Side-chain changes in a minibinder against a Marinagarivorans DUF3019 protein

A tryptophan near the C terminus is the most distinctive residue of this site on the DUF3019 domain-containing protein from Marinagarivorans. It lies in a helical region rich in arginine and lysine, and strands and loops complete the site. All structures and binding outcomes here are predictions from modeled interfaces, not measurements.

Target sequence: MLSSYSYCDNTTVTLTIKPKVCVLSSAEELCQDELQISWHSNNTRNLCLYQKNEPVPLACWEKASEGSHNMALNTSTSLNFLLRESARNELLASETFEVIHDHKQYRRARRNAWAFF

Starting 93-residue binder: SMSKEEIRREIRRLMREFMRKADEFEKKVKDEKLKKDFDEFMVLFDPMLTADDKESASPRMYRKMEKFGEMKALRELYELAKKIIELKRKLSQ

Structure prediction before any mutation:
């Protein structure tokens, strides 16, 4: 009996960044913190971490089930991170470091999250 | 010590109280500088108050959050937010 159903019950890949959000108070302020990026999978993987629109990966792992990468932040705009499997360049997970300038716009977008309490 | 269910219940109670007081504050505030401070306060605390499974604040943001504890106008909201955040951390332990 094959374990194909267990295999189809999904390898889960999670990508985590800390911190996830930076709130800026002025136009001149930059988000200047260290970003901790980590991933976890229930199976071993060959994969690379990319910043969106950058062809050189930030880090790659072979036959791994978890990994981490730290990088210095110095940005006034949001950053997007992609975790891709090496063999077929398949997108496995993505996360965004969100930089918030427009406080009123952000609050409007979050109104529904507050309405359910 | 409180059980996890008791903690969840208290968080929901405090979140409702926080929402009520924040809404009242926003409707009454007239000073434009205080309006901007209130908006920033709410944006800083939103991810910590509404997210169940994320640490979203940087060390820089934590320092900004603490500065609001010195603002008399927002102190009550700040203390409610702190209580909620503390309880959510207990729930994660």
């Amino acid at each position: 009996m094959l374990s194909s159903y267990s295999y189809c019950d999904n390898t889960t890949v999670t990508l985590t960044i800390k911190p996830k959000v930076c709130v800026l108070s002025s136009a001149e302020e930059l988000c200047q913190d260290e970003l901790q990026i980590s991933w976890h999978s229930n199976n071993t993987r060959n994969l690379c971490l990319y910043q969106k629109n950058e062809p050189v990966p930030l880090a790659c792992w072979e036959k791994a089930s978890e990994g981490s990468h730290n990088m210095a932040l110095n940005t006034s705009t949001s950053l997007n991170f992609l975790l891709r499997e090496s063999a077929r360049n398949e997108l496995l997970a993505s996360e965004t470091f969100e930089v918030i300038h427009d406080h009123k716009q952000y609050r409007r977008a979050r109104r529904n999250a507050w309405a359910f309490f | 010590s409180m059980s996890k269910e008791e903690i969840r219940r208290e968080i929901r109670r405090l979140m409702r109280e926080f929402m009520r007081k924040a809404d009242e504050f926003e409707k009454k505030v007239k000073d434009e500088k205080l309006k901007k401070d209130f908006d920033e306060f709410m944006v800083l605390f939103d991810p910590m108050l509404t997210a169940d499974d994320k640490e979203s604040a940087s060390p820089r943001m934590y320092r900004k959050m603490e500065k609001f504890g010195e603002m008399k106008a927002l102190r009550e909201l700040y203390e409610l937010a702190k209580k909620i955040i503390e309880l959510k951390r207990k729930l994660s332990q």

Changes are always in the binder. Each mutant is made from, and compared with, the best design so far, called the reference.

(1) D39->T/M42->D alters helix 2, where D39 forms salt bridges with target K104 and R107, and M42 rests on R107. Per the model, the pair probably lowers affinity sharply. No reliable complex emerges. Threonine gives up the charge pairing, and aspartate replaces a long nonpolar side chain with a short charged one; either could be responsible.

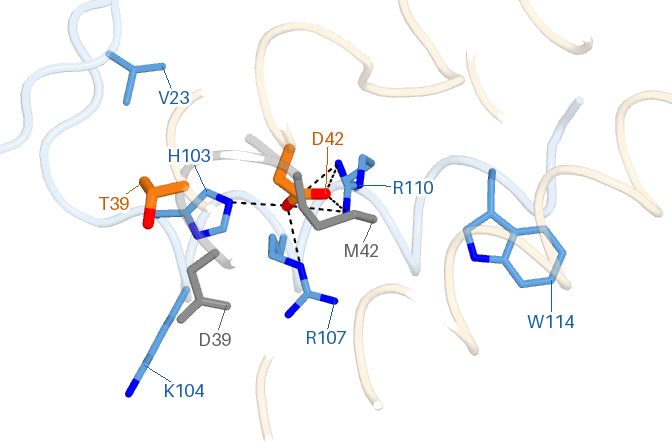
D39->T/M42->D near target K104, R107 and W114, with old side chains gray, new ones orange and target residues blue. Only one of the repeated predictions is pictured each time, with dashes for its possible hydrogen bonds; the discussion ignores those that don't recur across predictions.

(2) L44->V/M61->W changes the helix 2 leucine touching target V23 and the helix 3 methionine touching target C22. The binder is expected to bind much less tightly, and its placement becomes uncertain. Valine may fall short of the target strand, while tryptophan may crowd it.

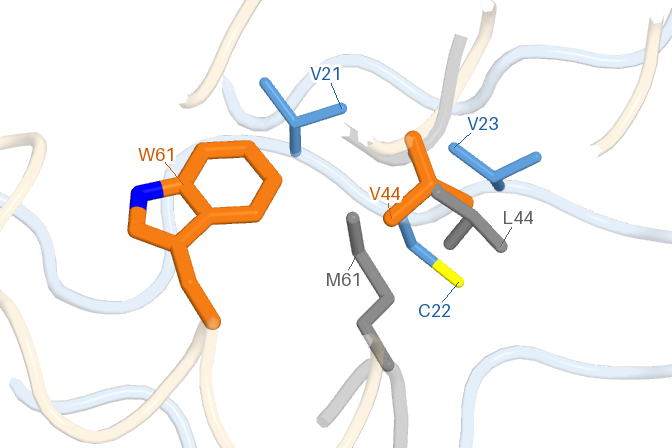
L44->V/M61->W laid onto the reference pose, near target V21, C22 and V23.

(3) S58->Y/A73->E replaces a loop serine that touches target P19 and hydrogen-bonds to target D33, plus a helix 4 alanine without persistent target contact. The substitution greatly reduces predicted affinity, leaving no dependable pose. Tyrosine may not fit the serine's space, although an effect of E73 on the fold cannot be excluded.

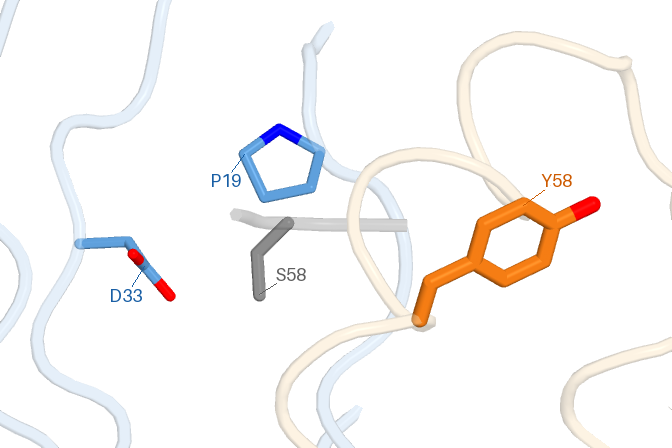
S58->Y laid onto the reference pose, near target P19 and D33.

(4) L49->G/K64->V involves helix 2 L49, which lies against target W114, and helix 3 K64, which pairs with target E29 and hydrogen-bonds to S25 and the V23 backbone. The mutant is predicted to perform far worse than the reference, with no settled binding mode. Glycine offers no side chain for packing, and valine can make none of lysine's polar bonds.

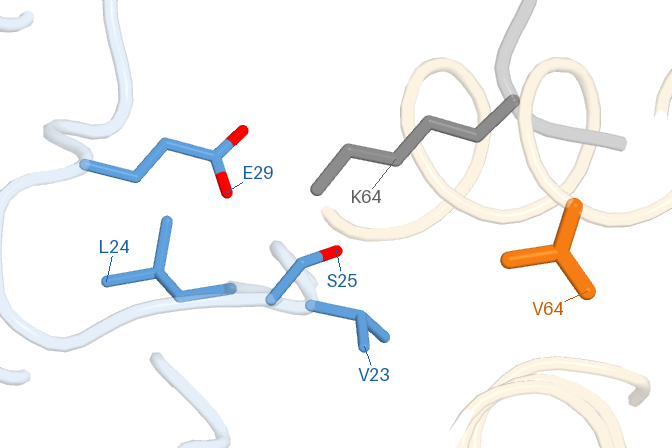
K64->V laid onto the reference pose, near target V23, S25 and E29.

(5) L44->Y/D46->N changes the helix 2 contact with target V23 and an aspartate that touches target Y106, pairs with R110 and hydrogen-bonds to W114. Modeled affinity is greatly decreased, and the complex is poorly defined. Asparagine keeps aspartate's size without its charge, a plausible cost beside arginine, but the bulkier Y44 may also interfere.

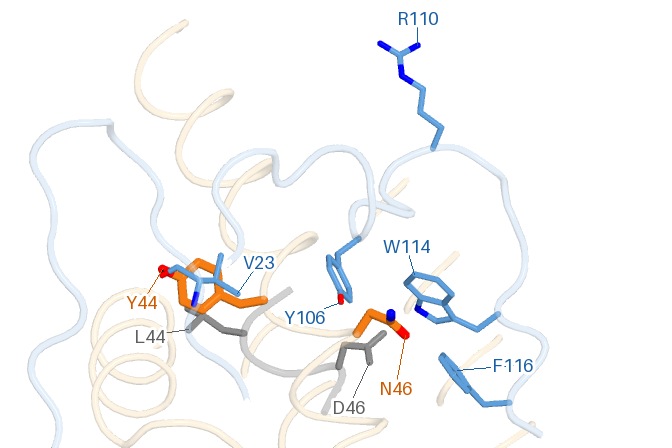
L44->Y/D46->N near target V23, Y106, R110 and W114.

(6) F38->E/L49->Y exchanges two helix 2 residues: F38 only grazes target R107, while L49 contacts target W114. Relative to the reference, the predicted interaction becomes much weaker, without a trustworthy pose. A charge at 38 could disturb the binder's own packing, and tyrosine may fit beside W114 less well than leucine.

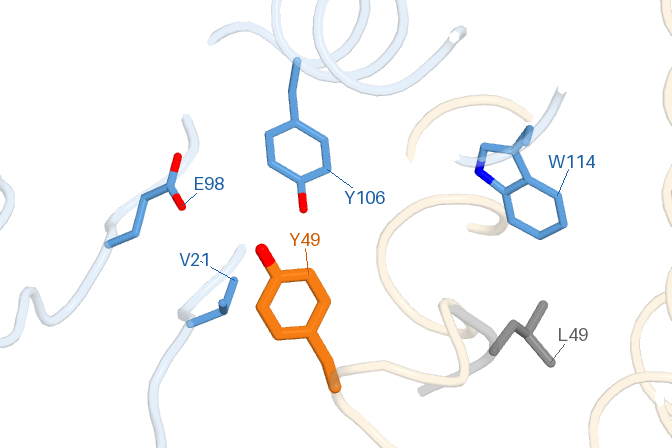
L49->Y laid onto the reference pose, near target Y106 and W114.

(7) D39->E/E40->L lengthens the helix 2 partner of target K104 and R107 and replaces a glutamate that hydrogen-bonds to target S25 and touches H103. Per the model, affinity probably falls steeply, and the binder finds no clear position. Leucine cannot make the hydrogen bond, and E39, though still acidic, may misplace its charge.

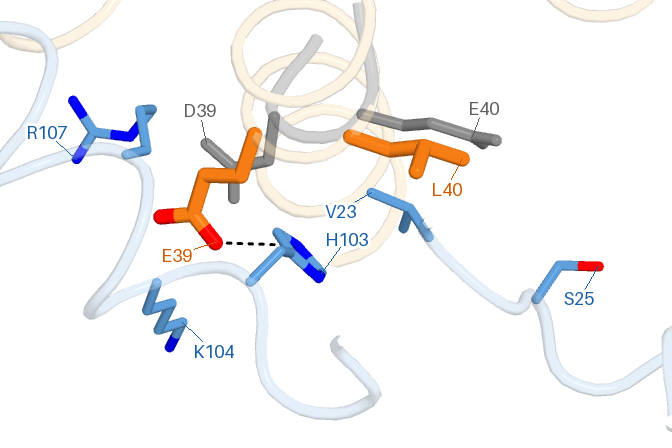
D39->E/E40->L near target S25, H103, K104 and R107.

(8) E40->H/L44->G changes residues a turn apart in helix 2, the first meeting target S25 and H103, the second target V23. Binding is expected to be far less tight, and no convincing complex forms. Histidine alters the charge and shape facing S25, while glycine removes nonpolar packing and may loosen the helix.

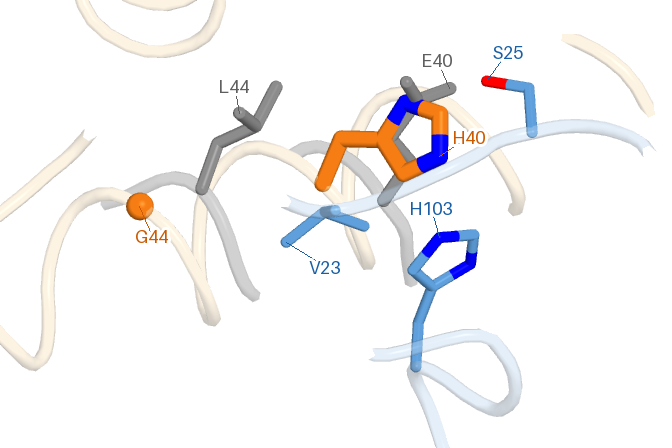
E40->H/L44->G near target V23, S25 and H103.

(9) E26->M/E55->T replaces the helix 1 glutamate paired with target R107 and a loop glutamate that brushes target K18, P19 and K20. The substitution strongly reduces computed affinity and leaves the pose unresolved. Removing both acids may weaken attraction to this basic surface.

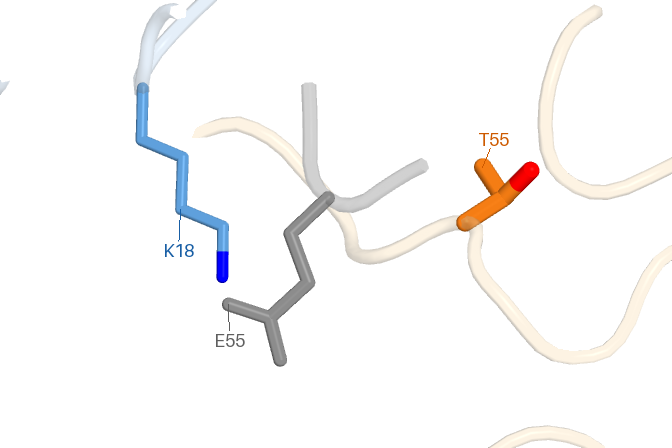
E55->T laid onto the reference pose, near target K18.

(10) M15->Y/M19->F places aromatic rings in helix 1, where both methionines contact target W114 and M15 also reaches target F117. The mutant performs far worse than the reference in the prediction, with no credible placement. Flexible methionines may conform to the target's rings in a way that rigid, broader side chains cannot.

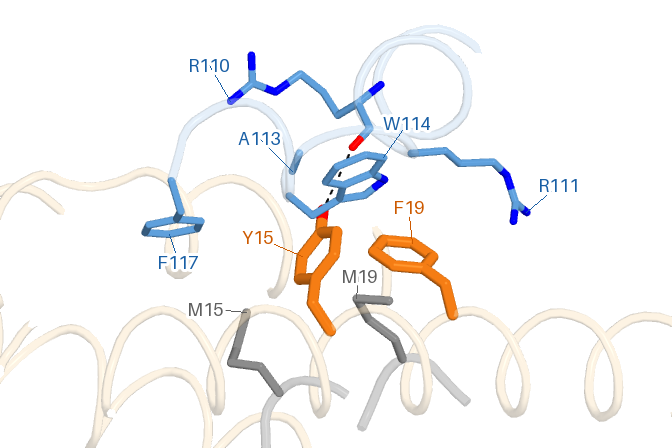
M15->Y/M19->F near target W114 and F117.

(11) A57->V/R60->S changes a loop alanine with only glancing contact to target P19 and a helix 3 arginine that forms a salt bridge with target E29. Predicted affinity is increased, and this mutant becomes the reference. S60 hydrogen-bonds to target D33, while V57 makes no lasting target contact. Binder M42 gains target W114 and binder E40 packs against S25, although binder R16 leaves F117. A short polar residue may seat this end better, but neither change is tested alone.

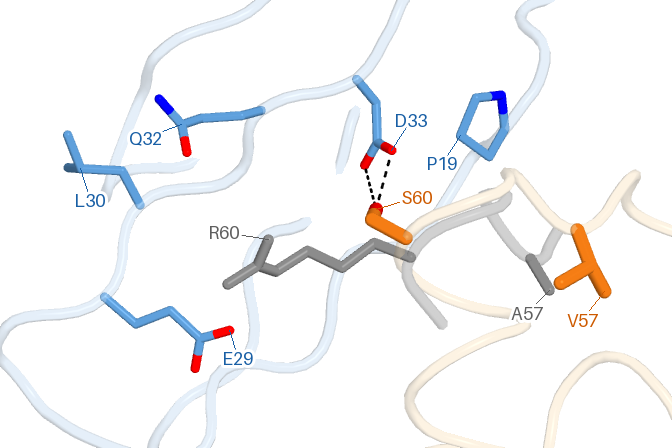
A57->V/R60->S near target P19, E29 and D33.

(12) D46->V/E55->Y replaces the helix 2 aspartate engaging target Y106, R110 and W114, and the loop glutamate now lying against target K20. The modeled interaction becomes much weaker, and the pose is unreliable. Valine can neither pair with arginine nor accept the tryptophan's hydrogen bond, though Y55 may share the blame.

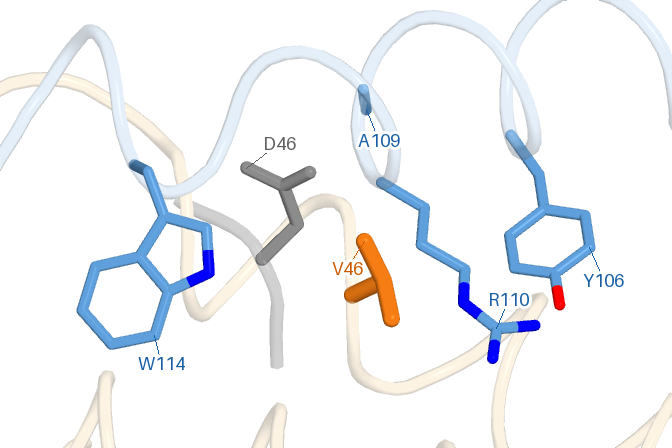
D46->V near target Y106, R110 and W114.

(13) E40->L/L44->I revisits the helix 2 residues facing target S25 and H103, and target V23, respectively. Per the model, the pair probably lowers affinity. L40 still touches H103 but loses S25, and I44 retains V23. Binder M42 loses W114, while binder D53 gains a salt bridge with target K18. The missing S25 hydrogen bond is a plausible cost, though isoleucine's different branching may matter too.

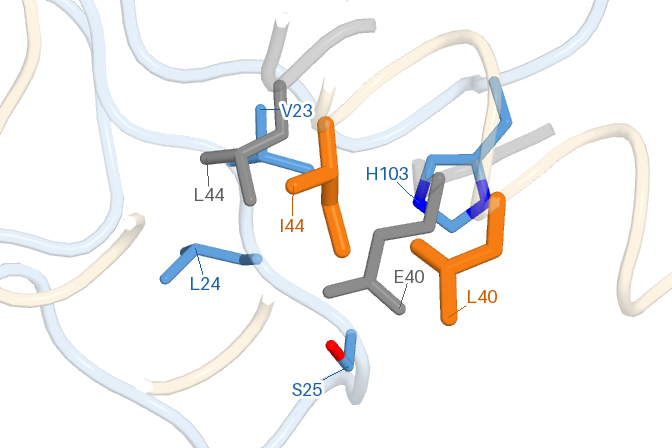
E40->L/L44->I near target V23, S25 and H103.

(14) M42->V/K64->W changes the helix 2 methionine spanning target R107 and W114, and the helix 3 lysine bonded to target S25 and E29. The binder is expected to bind far less tightly and has no well-defined pose. Valine probably lacks the reach, and tryptophan cannot replace the positive charge.

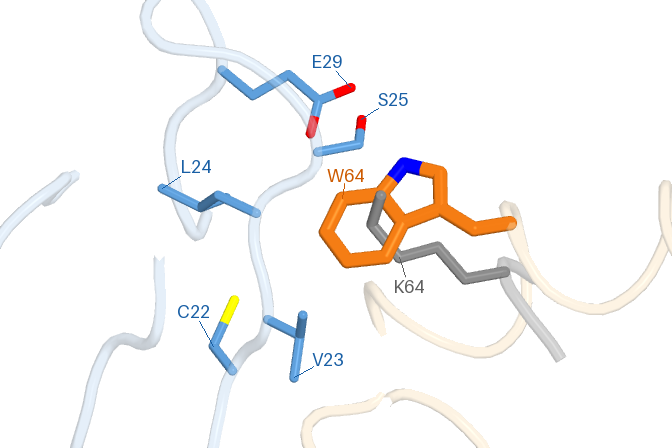
K64->W near target V23, S25 and E29.

(15) E26->D/E55->Y shortens the helix 1 partner of target R107 and puts a ring at the loop position touching target K20. The substitution markedly reduces predicted affinity. D26 keeps the salt bridge, Y55 lies against target V21 instead of K20, and binder E40 loses its packing on S25. These modest shifts do not readily explain so large a loss.

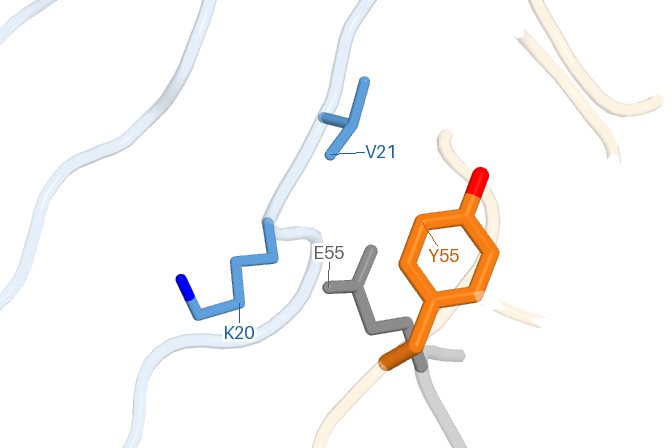
E55->Y near target K20 and V21.

(16) P47->V/D53->Y replaces a helix 2 proline without sustained target contact and a loop aspartate paired with target K20. The mutant is predicted to perform far better and becomes the reference. V47 packs against target V21, and Y53 against target K18. Binder I11 gains F117, binder F45 gains W114 and binder D46 hydrogen-bonds to Y106, while binder T50 loses its bond to R110. Removing proline may regularize the helix, and tyrosine suits lysine's aliphatic stem, but their contributions cannot be separated.

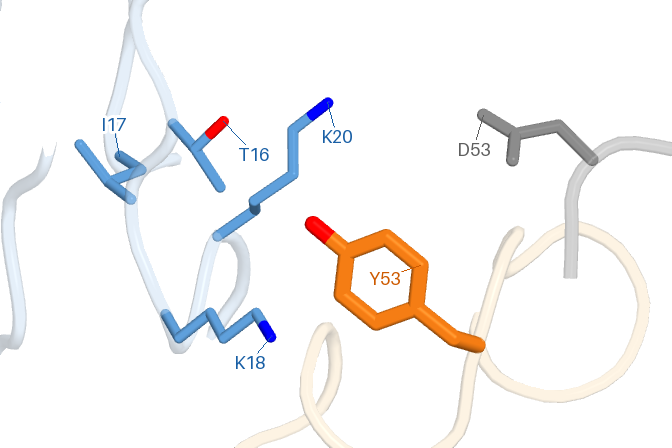
P47->V/D53->Y, showing the change at 53 near target K18 and K20, with the old binder laid onto the new pose.

(17) M42->E/V47->L alters the helix 2 contacts with target R107 and W114, and with target V21, respectively. Computed affinity is greatly decreased. E42 keeps its packing and adds salt bridges to target R107 and R111, and L47 still touches V21. However, binder V43 loses R107, binder Y53 loses K18, and binder K64 loses the V23 backbone. Burying a charge may cost more than the bridges return, or the larger leucine may displace the binder.

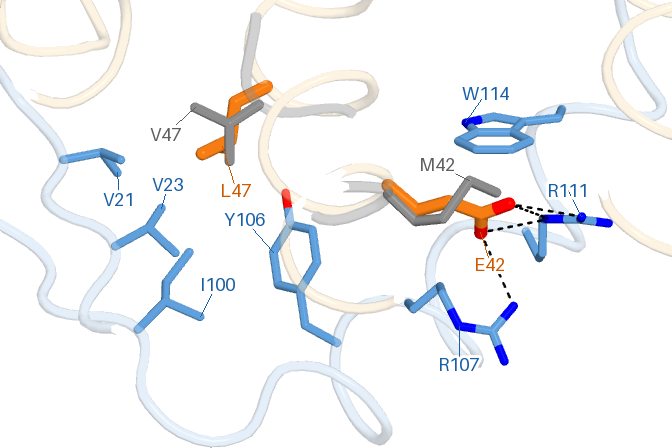
M42->E/V47->L near target V21, R107, R111 and W114.

(18) E40->D/D46->E swaps the lengths of two helix 2 acids, one bonded to target S25, the other to target Y106, R110 and W114. The predicted interaction becomes much weaker. D40 scarcely reaches S25, and E46 touches all its former neighbors but loses the hydrogen bonds and salt bridge. Carboxylate placement appears to matter even when charge is conserved.

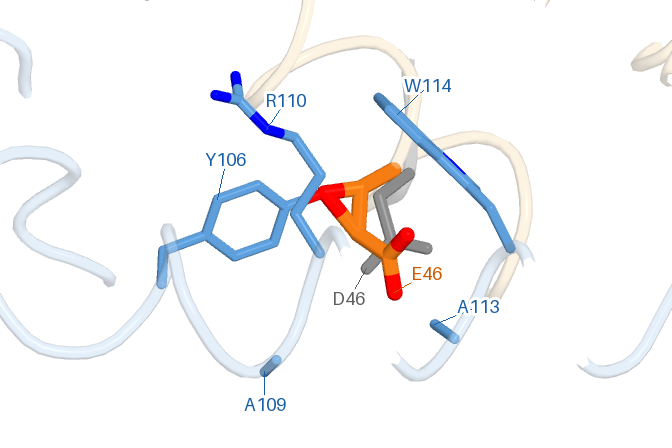
D46->E near target Y106, R110 and W114.

(19) E40->D/M61->L shortens the helix 2 acid at target S25 and H103 and replaces the helix 3 methionine now touching target C22 and V23. Per the model, affinity probably drops sharply. D40 hydrogen-bonds to H103 instead of S25, and L61 keeps only V23. Binder S56 and S58 lose their backbone hydrogen bonds to target V21, and S58 its bond to D33, suggesting that the shorter side chains unsettle the neighboring loop.

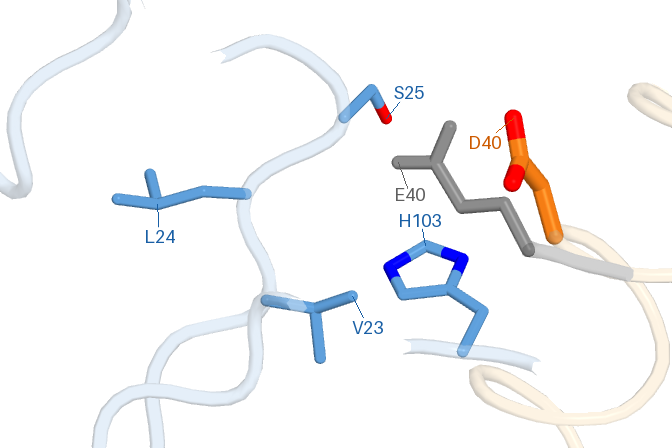
E40->D near target V23, S25 and H103.

The best design is mutant 16, carrying P47->V/D53->Y/A57->V/R60->S. It is predicted to bind far better than the starting binder, with a confidently modeled interface.

Final sequence: SMSKEEIRREIRRLMREFMRKADEFEKKVKDEKLKKDFDEFMVLFDVMLTADYKESVSPSMYRKMEKFGEMKALRELYELAKKIIELKRKLSQ

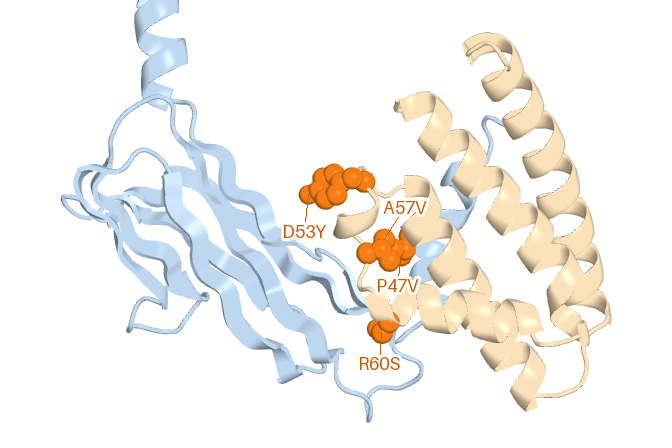
The final complex, with the target pale blue, the binder pale orange and side chains differing from the start as orange spheres.

Because changes always come in pairs, preferences at single positions remain inferences. The predictions favor nonpolar cover for the target's aromatic residues: binder M15, F18, M19, M42, F45 and L49 around W114, and I11 and M15 against F117. Binder V43 bridges the target's strands and helix, while V47, L44 and M61 cover target V21, C22 and V23, and Y53 rests on target K18.

The favored polar contacts are precisely placed. Binder E26 and D39 meet target R107, binder D46 engages Y106, R110 and W114, and binder E40 reaches S25. Binder K64 pairs with target E29, and the loop holding S56 and S58 hydrogen-bonds to the target strand's backbone. Valine at 57 and serine at 60 belong to the favored combination, although S60 has no steady target contact in the final model.

The predictions disfavor mutants that resize or neutralize the acids at 26, 39, 40 and 46, put charge at 42, remove K64, or replace the leucines at 44 and 49. Aromatic rings at 15, 19, 55, 58 and 61 likewise appear only in poorer mutants. Both predicted gains pair a new valine at a previously idle position with the replacement of a salt-bridging residue, so the fit of the whole interface appears to matter more than added charge pairs.